# Fitting a helical minibinder to dual specificity protein phosphatase 23

A surface that mixes exposed hydrophobic side chains with charged ones poses a chemical problem: a binder must cover the former without stripping water from the latter and leaving them unpaired. This site on dual specificity protein phosphatase 23, from Scleractinia, was such a surface, formed largely by loops bearing methionine, tyrosine, leucine and acidic residues.

Target sequence: MPPTNFSWFITDRIAALGLPSSRADIEFLCSIGVKQLISLTESRPSLHGCQLTPVHIPIEDMTPPTIEQVNEFLSVTELAYLKEEAVAVHCMYGLGRVGTMLACYLVKTTHCSALEAISIVRRKRPGSIETQQQEKLVQEFSASLRSRPDQTI

Starting minibinder, 84 residues: MSRRTRRRIFRILEEIFEILEEIVRTEEDRRQLNEHRRRLRKLQRKFNENPDDEEANQDIDRRLINIIPAVIEFVIQVFRRLRQ

Structure prediction before any mutation:
């Protein structure tokens, strides 16, 4: 049985989920090829001895990530991509903080607008990006990347 | 959603958590229960501070819509483990 709100955001590359609290949850992630677990919760879940590499980027519940935390998340996903390794990212329900990071991922990797990225994430994972401050952070991140006038908005 | 509906949801979820607190047997379930309760209580406090703030209530509604299914799934898992 998959963990709460589990889905592949990008098949075999980036999985998203809620809090993986049991050994079975962690073993499931291992069984589907995930190599790294990116935890956005304030405290880390137990890995129950499984061979996942933990990455902890703690974000206070109900708040957006900082731009530095977004860049940390993106760096992990980029390195994993180069290694052809799948990563999983989670928060409590896999929707608010996770959705914010996934929208920033789309802005960076596909050069879409912040609003388009938010729309895509919400379509793929209904309920994603729970607060207006999280939405504003995606917009802020998008703006921080626009150093050239020909960038899509 | 109306103010009355929001208050009813908060009350119902807290009662569910009270019941679960009496029946959970593992530290993992207790930690997860405590995380759900903390998140709900934080949201309830934000609502009680400004119950007529339409902008804040949109955020509250989005979070409530996410919390309810997650709690239901947690309830199902707790009872499945008790059955074993």
């Amino acid at each position: 049985m998959p963990p709460t709100n589990f889905s592949w955001f990008i098949t075999d590359r980036i999985a998203a989920l809620g809090l993986p609290s049991s050994r079975a949850d962690i073993e499931f992630l291992c069984s589907i090829g995930v190599k790294q677990l990116i935890s956005l919760t304030e405290s880390r879940p137990s890995l129950h001895g499984c061979q996942l590499t933990p990455v902890h980027i703690p974000i206070e519940d109900m708040t957006p990530p900082t731009i530095e935390q977004v860049n940390e998340f993106l760096s992990v996903t980029e390195l994993a991509y180069l290694k052809e390794e799948a990563v999983a990212v989670h928060c409590m329900y896999g929707l608010g903080r996770v959705g914010t990071m996934l929208a920033c991922y789309l802005v960076k990797t596909t050069h879409c607008s912040a609003l388009e990225a938010i729309s895509i994430v919400r379509r793929k994972r209904p309920g994603s990006i729970e607060t207006q401050q999280q939405e504003k952070l995606v917009q802020e991140f998008s703006a921080s990347l626009r150093s050239r006038p020909d960038q899509t908005i | 959603m109306s103010r009355r509906t929001r208050r009813r949801i908060f009350r119902i979820l807290e009662e569910i958590f009270e019941i679960l607190e009496e029946i959970v047997r593992t530290e993992e379930d207790r930690r997860q229960l405590n995380e759900h309760r903390r998140r709900l209580r934080k949201l309830q406090r934000k609502f009680n501070e400004n119950p007529d703030d339409e902008e804040a209530n949109q955020d509250i509604d989005r979070r409530l819509i996410n919390i309810i299914p997650a709690v239901i799934e947690f309830v199902i898992q707790v009872f499945r483990r008790l059955r074993q």

All structures and binding outcomes described here were computed, not measured. The binder met the target with its second and third helices, reaching the hydrophobic M62, M92, Y93 and L95 and the acidic E60, D61 and E130. Each variant was compared with the parent sequence, meaning the best design up to that point. Edits always refer to binder residues.

## 1. E28A

Binder E28, in helix 2, formed a hydrogen bond with target H48. Its replacement by alanine was predicted to be neutral, and the parent sequence was kept. A28 made no steady contact, which suggested that the hydrogen bond had been worth little, as is common where water can substitute.

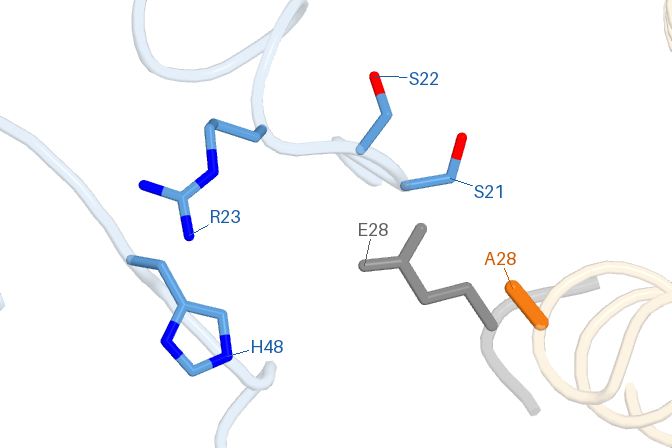
E28A near target S21, S22, R23 and H48, with the old side chain in gray, the new one in orange and target residues in blue. These views use one predicted model apiece and draw its polar contacts as dashes; the text counts only contacts that most of the models share.

## 2. Q32N and A70F

In helix 2, Q32 hydrogen-bonded to target S21, while A70 in helix 3 rested against target Y93. With both edited, predicted affinity rose sharply, and this variant became the parent sequence.

N32 had no steady partner, but F70 reached target T4, N5, Y93 and L95. Binder H36 and R39 lost some packing. The phenyl ring plausibly covered surface that alanine had left open, although the gain could not be assigned to either edit alone.

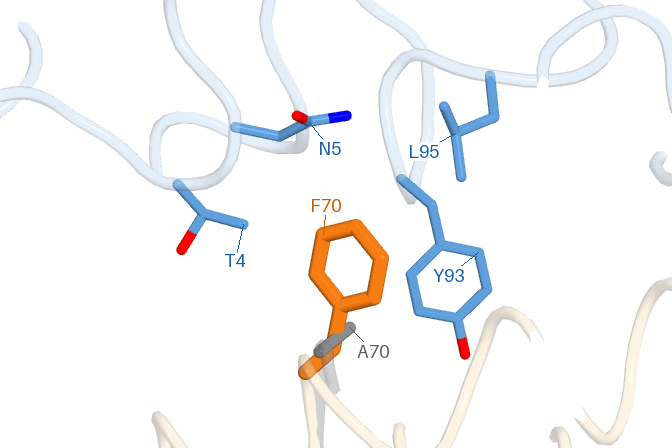
A70F with target T4, N5, Y93 and L95.

## 3. K46R

K46, in helix 2, only grazed target M62. Arginine there was predicted to be strongly deleterious and was not adopted. The complex could no longer be modelled with confidence. The charge was unchanged, and the slight original contact did not explain so large an effect.

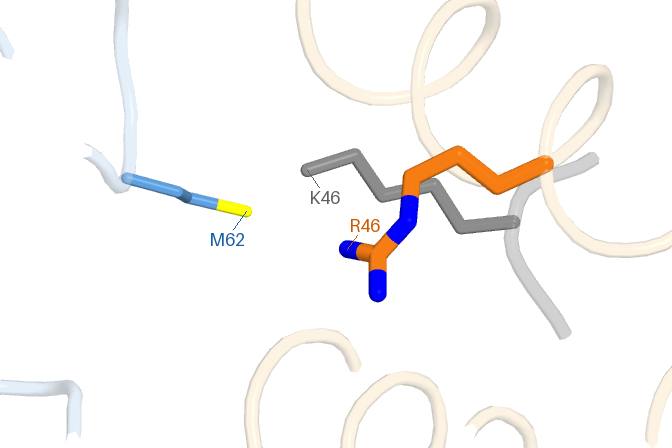
K46R beside target M62.

## 4. K46E and E73D

This variant reversed the charge of K46, at the fringe of target M62, and shortened E73, a helix 3 residue without a steady target contact. Predicted affinity fell steeply, so both edits were discarded.

No reliable binding arrangement emerged. Glutamate might have been repelled by the acidic residues preceding target M62, and aspartate favors helices less than glutamate does, but neither effect was isolated.

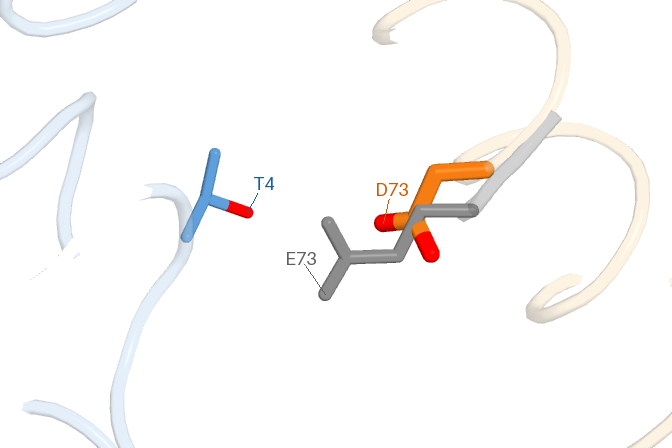
E73D near target T4.

## 5. R37Q

R37 lay in helix 2 and had no lasting contact with the target. The change to glutamine was predicted to be neutral, leaving the parent sequence in place. Q37 was equally uninvolved, so the charge here appeared dispensable.

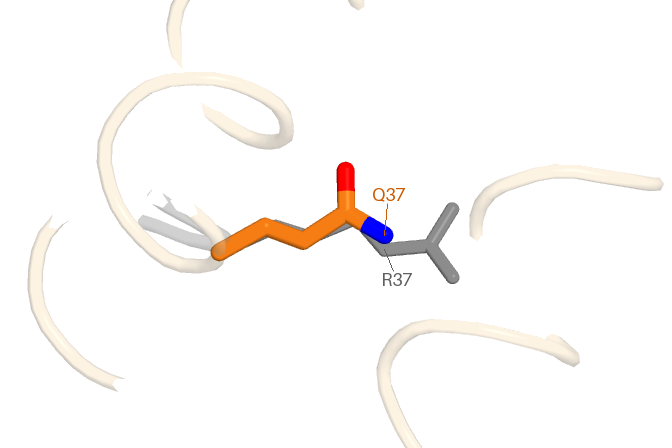
R37Q, with no target residue close enough to be drawn.

## 6. E28G and F70Y

In the parent sequence, E28 no longer held a steady contact, whereas F70 lay against target T4, N5, Y93 and L95. The paired edits were predicted to be deleterious and were not retained.

G28 made no contact. Y70 hydrogen-bonded to target N5 and the Y93 backbone but lost L95, and binder D59 lost a hydrogen bond to target Q132. The new bonds may not have repaid the cost of desolvating a hydroxyl, or glycine may have destabilized helix 2.

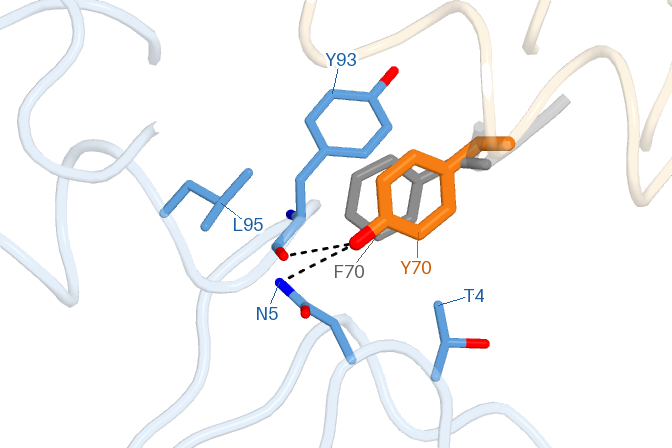
F70Y with target T4, N5, Y93 and L95.

## 7. I67T

I67, in helix 3, packed against target Y93. Predicted affinity rose when it became threonine, and the edit entered the parent sequence.

T67 only brushed Y93, and binder F70 lost contact with target T4, so added packing did not account for the gain. Threonine keeps isoleucine's branch at the β-carbon but is smaller, and it may have accommodated the tyrosine more easily.

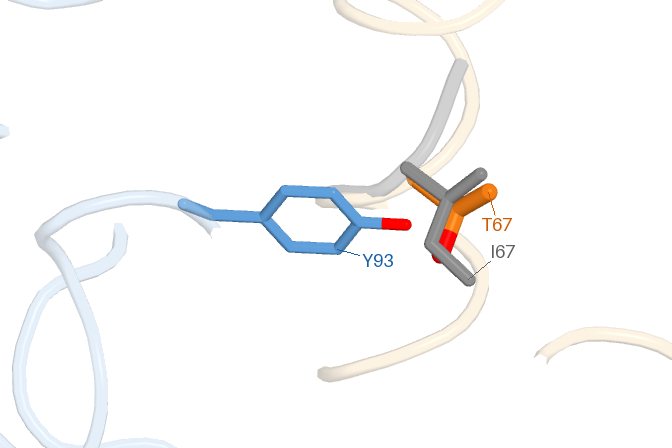
I67T beside target Y93.

## 8. T67N

The lightly touching T67 was next exchanged for asparagine, still facing target Y93. This edit was predicted to be strongly deleterious, and threonine stayed.

N67 packed on Y93, and binder F70 regained target T4, yet more contact did not mean a better design. Asparagine lacks threonine's methyl group and β-branch, and its amide may have been costly to bury without a hydrogen-bond partner.

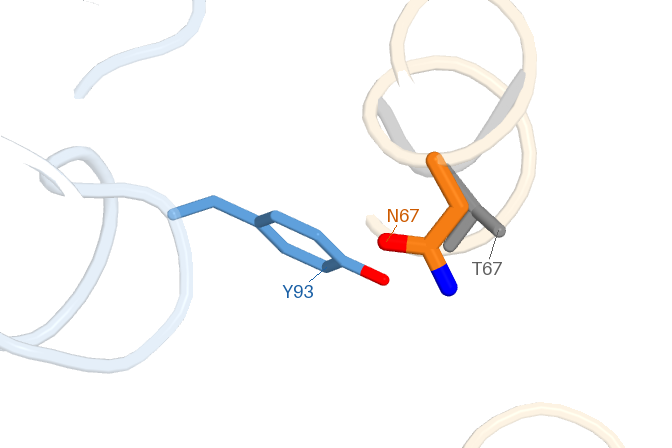
T67N beside target Y93.

## 9. F70V

F70, then touching target N5, Y93 and L95, was reduced to valine. Predicted affinity was essentially unchanged, and the parent sequence kept phenylalanine.

V70 packed on target T4 and Y93. In helix 2, E28, N32 and E35 gained contacts with target S22, S21 and M92, respectively, perhaps compensating for the smaller side chain. An aromatic ring thus seemed unnecessary at position 70.

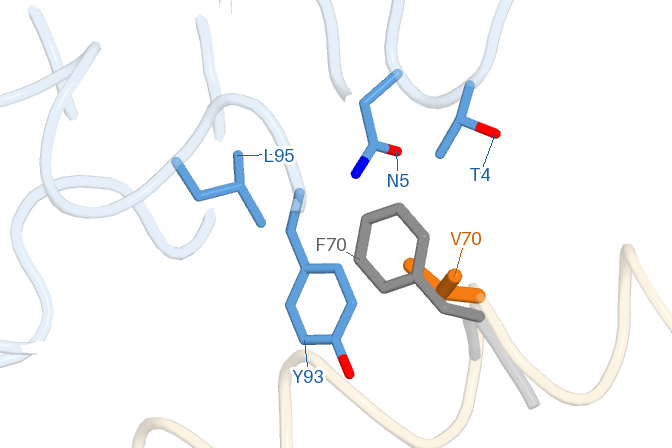
F70V with target T4, N5, Y93 and L95.

## 10. R39Q and F70L

R39, in helix 2, formed a salt bridge with target D61 and packed on M92, though it also lay near the like-charged R97. F70 contacted target N5, Y93 and L95. Together, the two edits caused a large fall in predicted affinity and were dropped.

Q39 kept M92 but lost the salt bridge, and L70 lost L95. Helix 2 gained some packing, while binder E55 and D59 lost hydrogen bonds to target Q132. Since valine had been tolerated at position 70, the missing salt bridge was the likelier cause, though leucine was not tested alone.

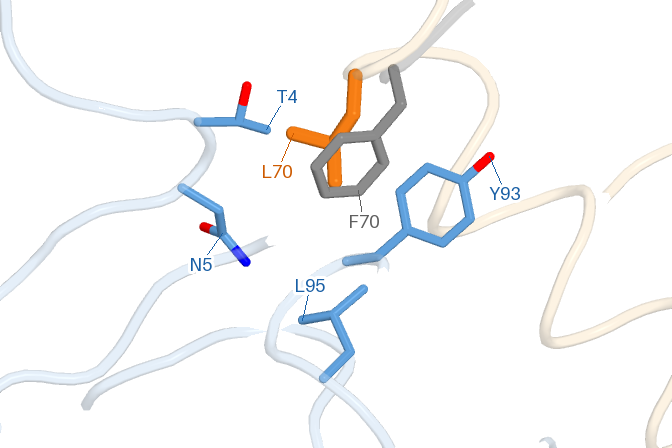
F70L with target T4, N5, Y93 and L95.

## 11. R62E

Binder R62, in helix 3, packed against target E130 while lying close to the positive target R122. Reversing its charge was predicted to be strongly deleterious, so arginine remained.

E62 found no steady partner, the binder shifted, and its E55 lost hold of target Q132. Any relief of repulsion from R122 was probably outweighed by placing a carboxylate near target E130 and E135.

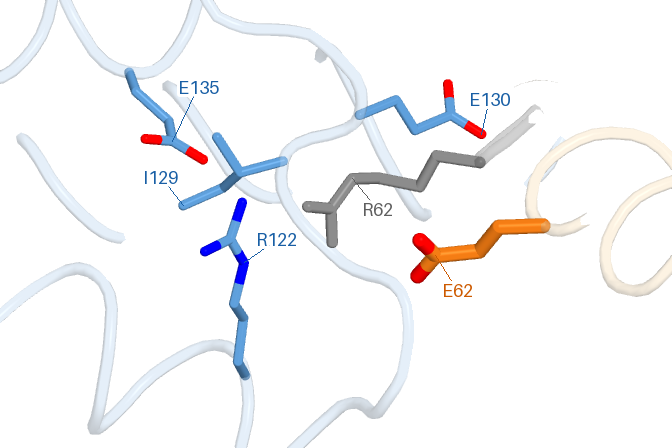
R62E with target R122, I129, E130 and E135.

## 12. N66I

N66, in helix 3, packed on target L95 and hydrogen-bonded to E130 and the G127 backbone. With isoleucine in its place, predicted affinity fell sharply, and the edit was rejected.

The model gave no trustworthy placement of the binder. Isoleucine cannot hydrogen-bond through its side chain, so the amide's polar bonds had probably helped to position the helix.

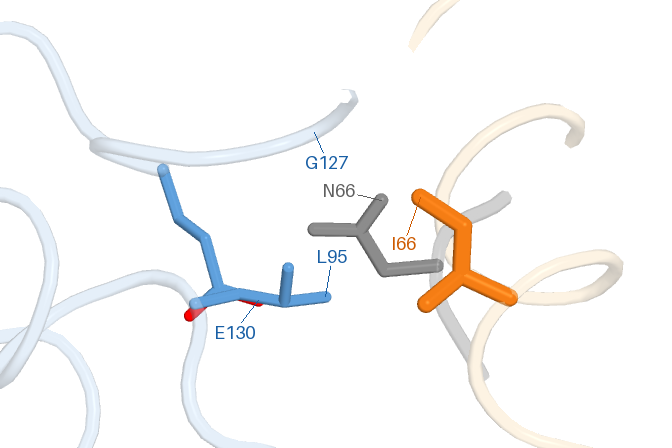
N66I with target L95, G127 and E130.

## 13. R63F

R63, in helix 3, formed salt bridges with target D61 and E130 and packed on M62 and Y93. Phenylalanine was predicted to be deleterious and was not carried forward.

F63 lay against target M62, E130 and T131, and binder E28 and E35 gained packing. The salt bridges were gone, and the broad, rigid ring may have fitted too awkwardly to compensate.

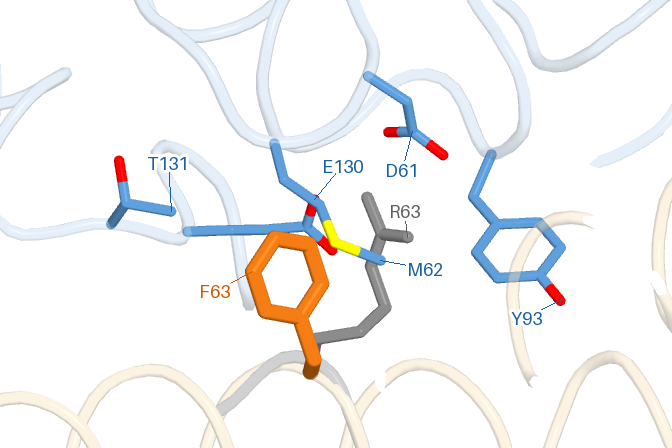
R63F with target D61, M62, Y93, E130 and T131.

## 14. P51G and T67M

P51 sat in a binder loop without steady target contact, and T67 lightly touched target Y93. Predicted affinity fell for the double variant, and the parent sequence stood.

G51 remained uninvolved, while M67 packed on Y93. Binder E28 gained contacts, but R39 lost target M92, R63 lost Y93, and D59 lost a hydrogen bond to Q132. Methionine may have crowded its neighbors, or glycine may have loosened the loop.

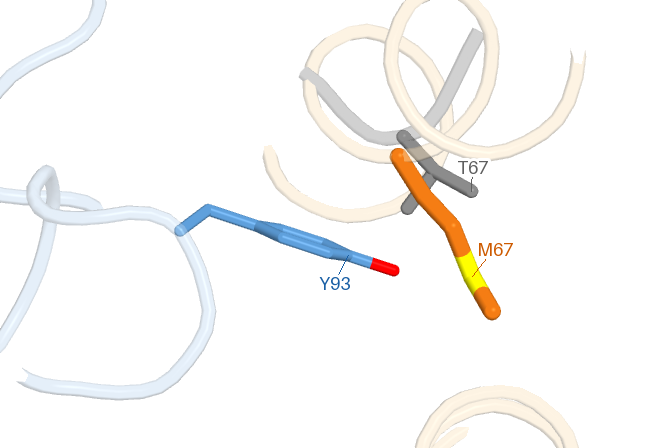
T67M beside target Y93.

## 15. R63I

R63, bridging target D61 and E130 and touching M62 and Y93, was changed to isoleucine. The edit was predicted to be beneficial and joined the parent sequence.

I63 packed on target M62 and E130. As with phenylalanine, the salt bridges disappeared and binder E28 and E35 gained packing, so side-chain shape probably separated the two outcomes. A compact aliphatic group seemed to suit M62, while binder R39 paired with both acidic residues.

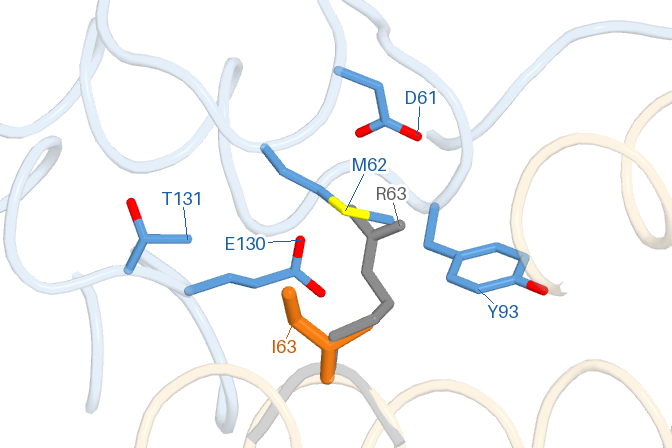
R63I with target D61, M62, Y93, E130 and T131.

## 16. K46R

K46, now packed against target M62, was again replaced by arginine. This time the edit was predicted to be neutral, and lysine was kept.

R46 also packed on M62, while binder D59 lost its packing on target Q132. The contrast with variant 3 suggested that I67T and R63I had made the interface more tolerant, although the contacts did not show how.

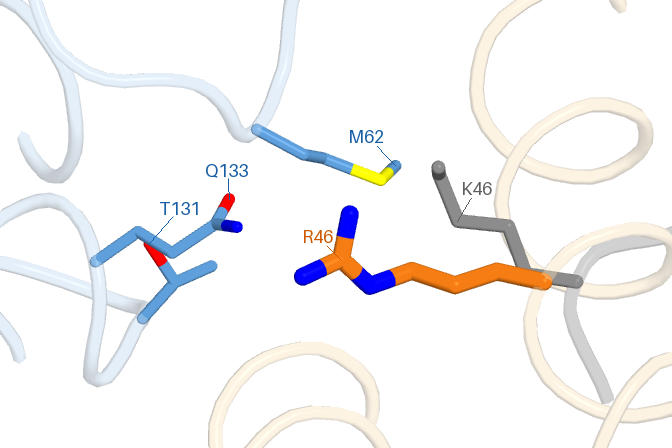
K46R with target M62, T131 and Q133.

## The resulting design

Variant 15 was the best overall, combining Q32N, R63I, I67T and A70F. Its interface was modelled with confidence, and its predicted affinity was far above that of the starting design.

Final sequence: MSRRTRRRIFRILEEIFEILEEIVRTEEDRRNLNEHRRRLRKLQRKFNENPDDEEANQDIDRILINTIPFVIEFVIQVFRRLRQ

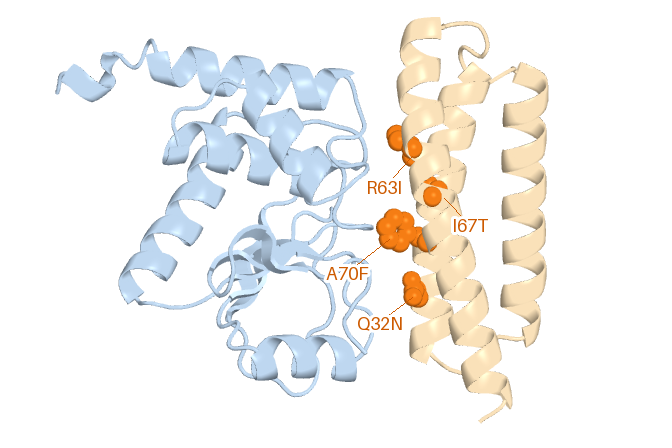
The final complex, with the target in pale blue, the binder in pale orange and side chains that differ from the start as orange spheres.

## What the target wanted

The predictions favored hydrophobic packing held in place by specific polar bonds. On helix 3, they favored isoleucine at 63 against target M62, threonine at 67 against Y93, and phenylalanine or valine at 70. They also favored asparagine at 66, bonded to target G127 and E130, and arginine at 62 beside E130. On helix 2, arginine at 39 appeared to suit target D61 and E130, although it was never edited alone.

Binder H36, K42, L43, E55 and D59 also contacted the target but went untested, while positions 28 and 37 tolerated neutral replacements. The predictions argued against a negative charge at 62, isoleucine at 66, phenylalanine at 63 and asparagine at 67, and they called for caution at 46, where the outcome depended on the surrounding sequence.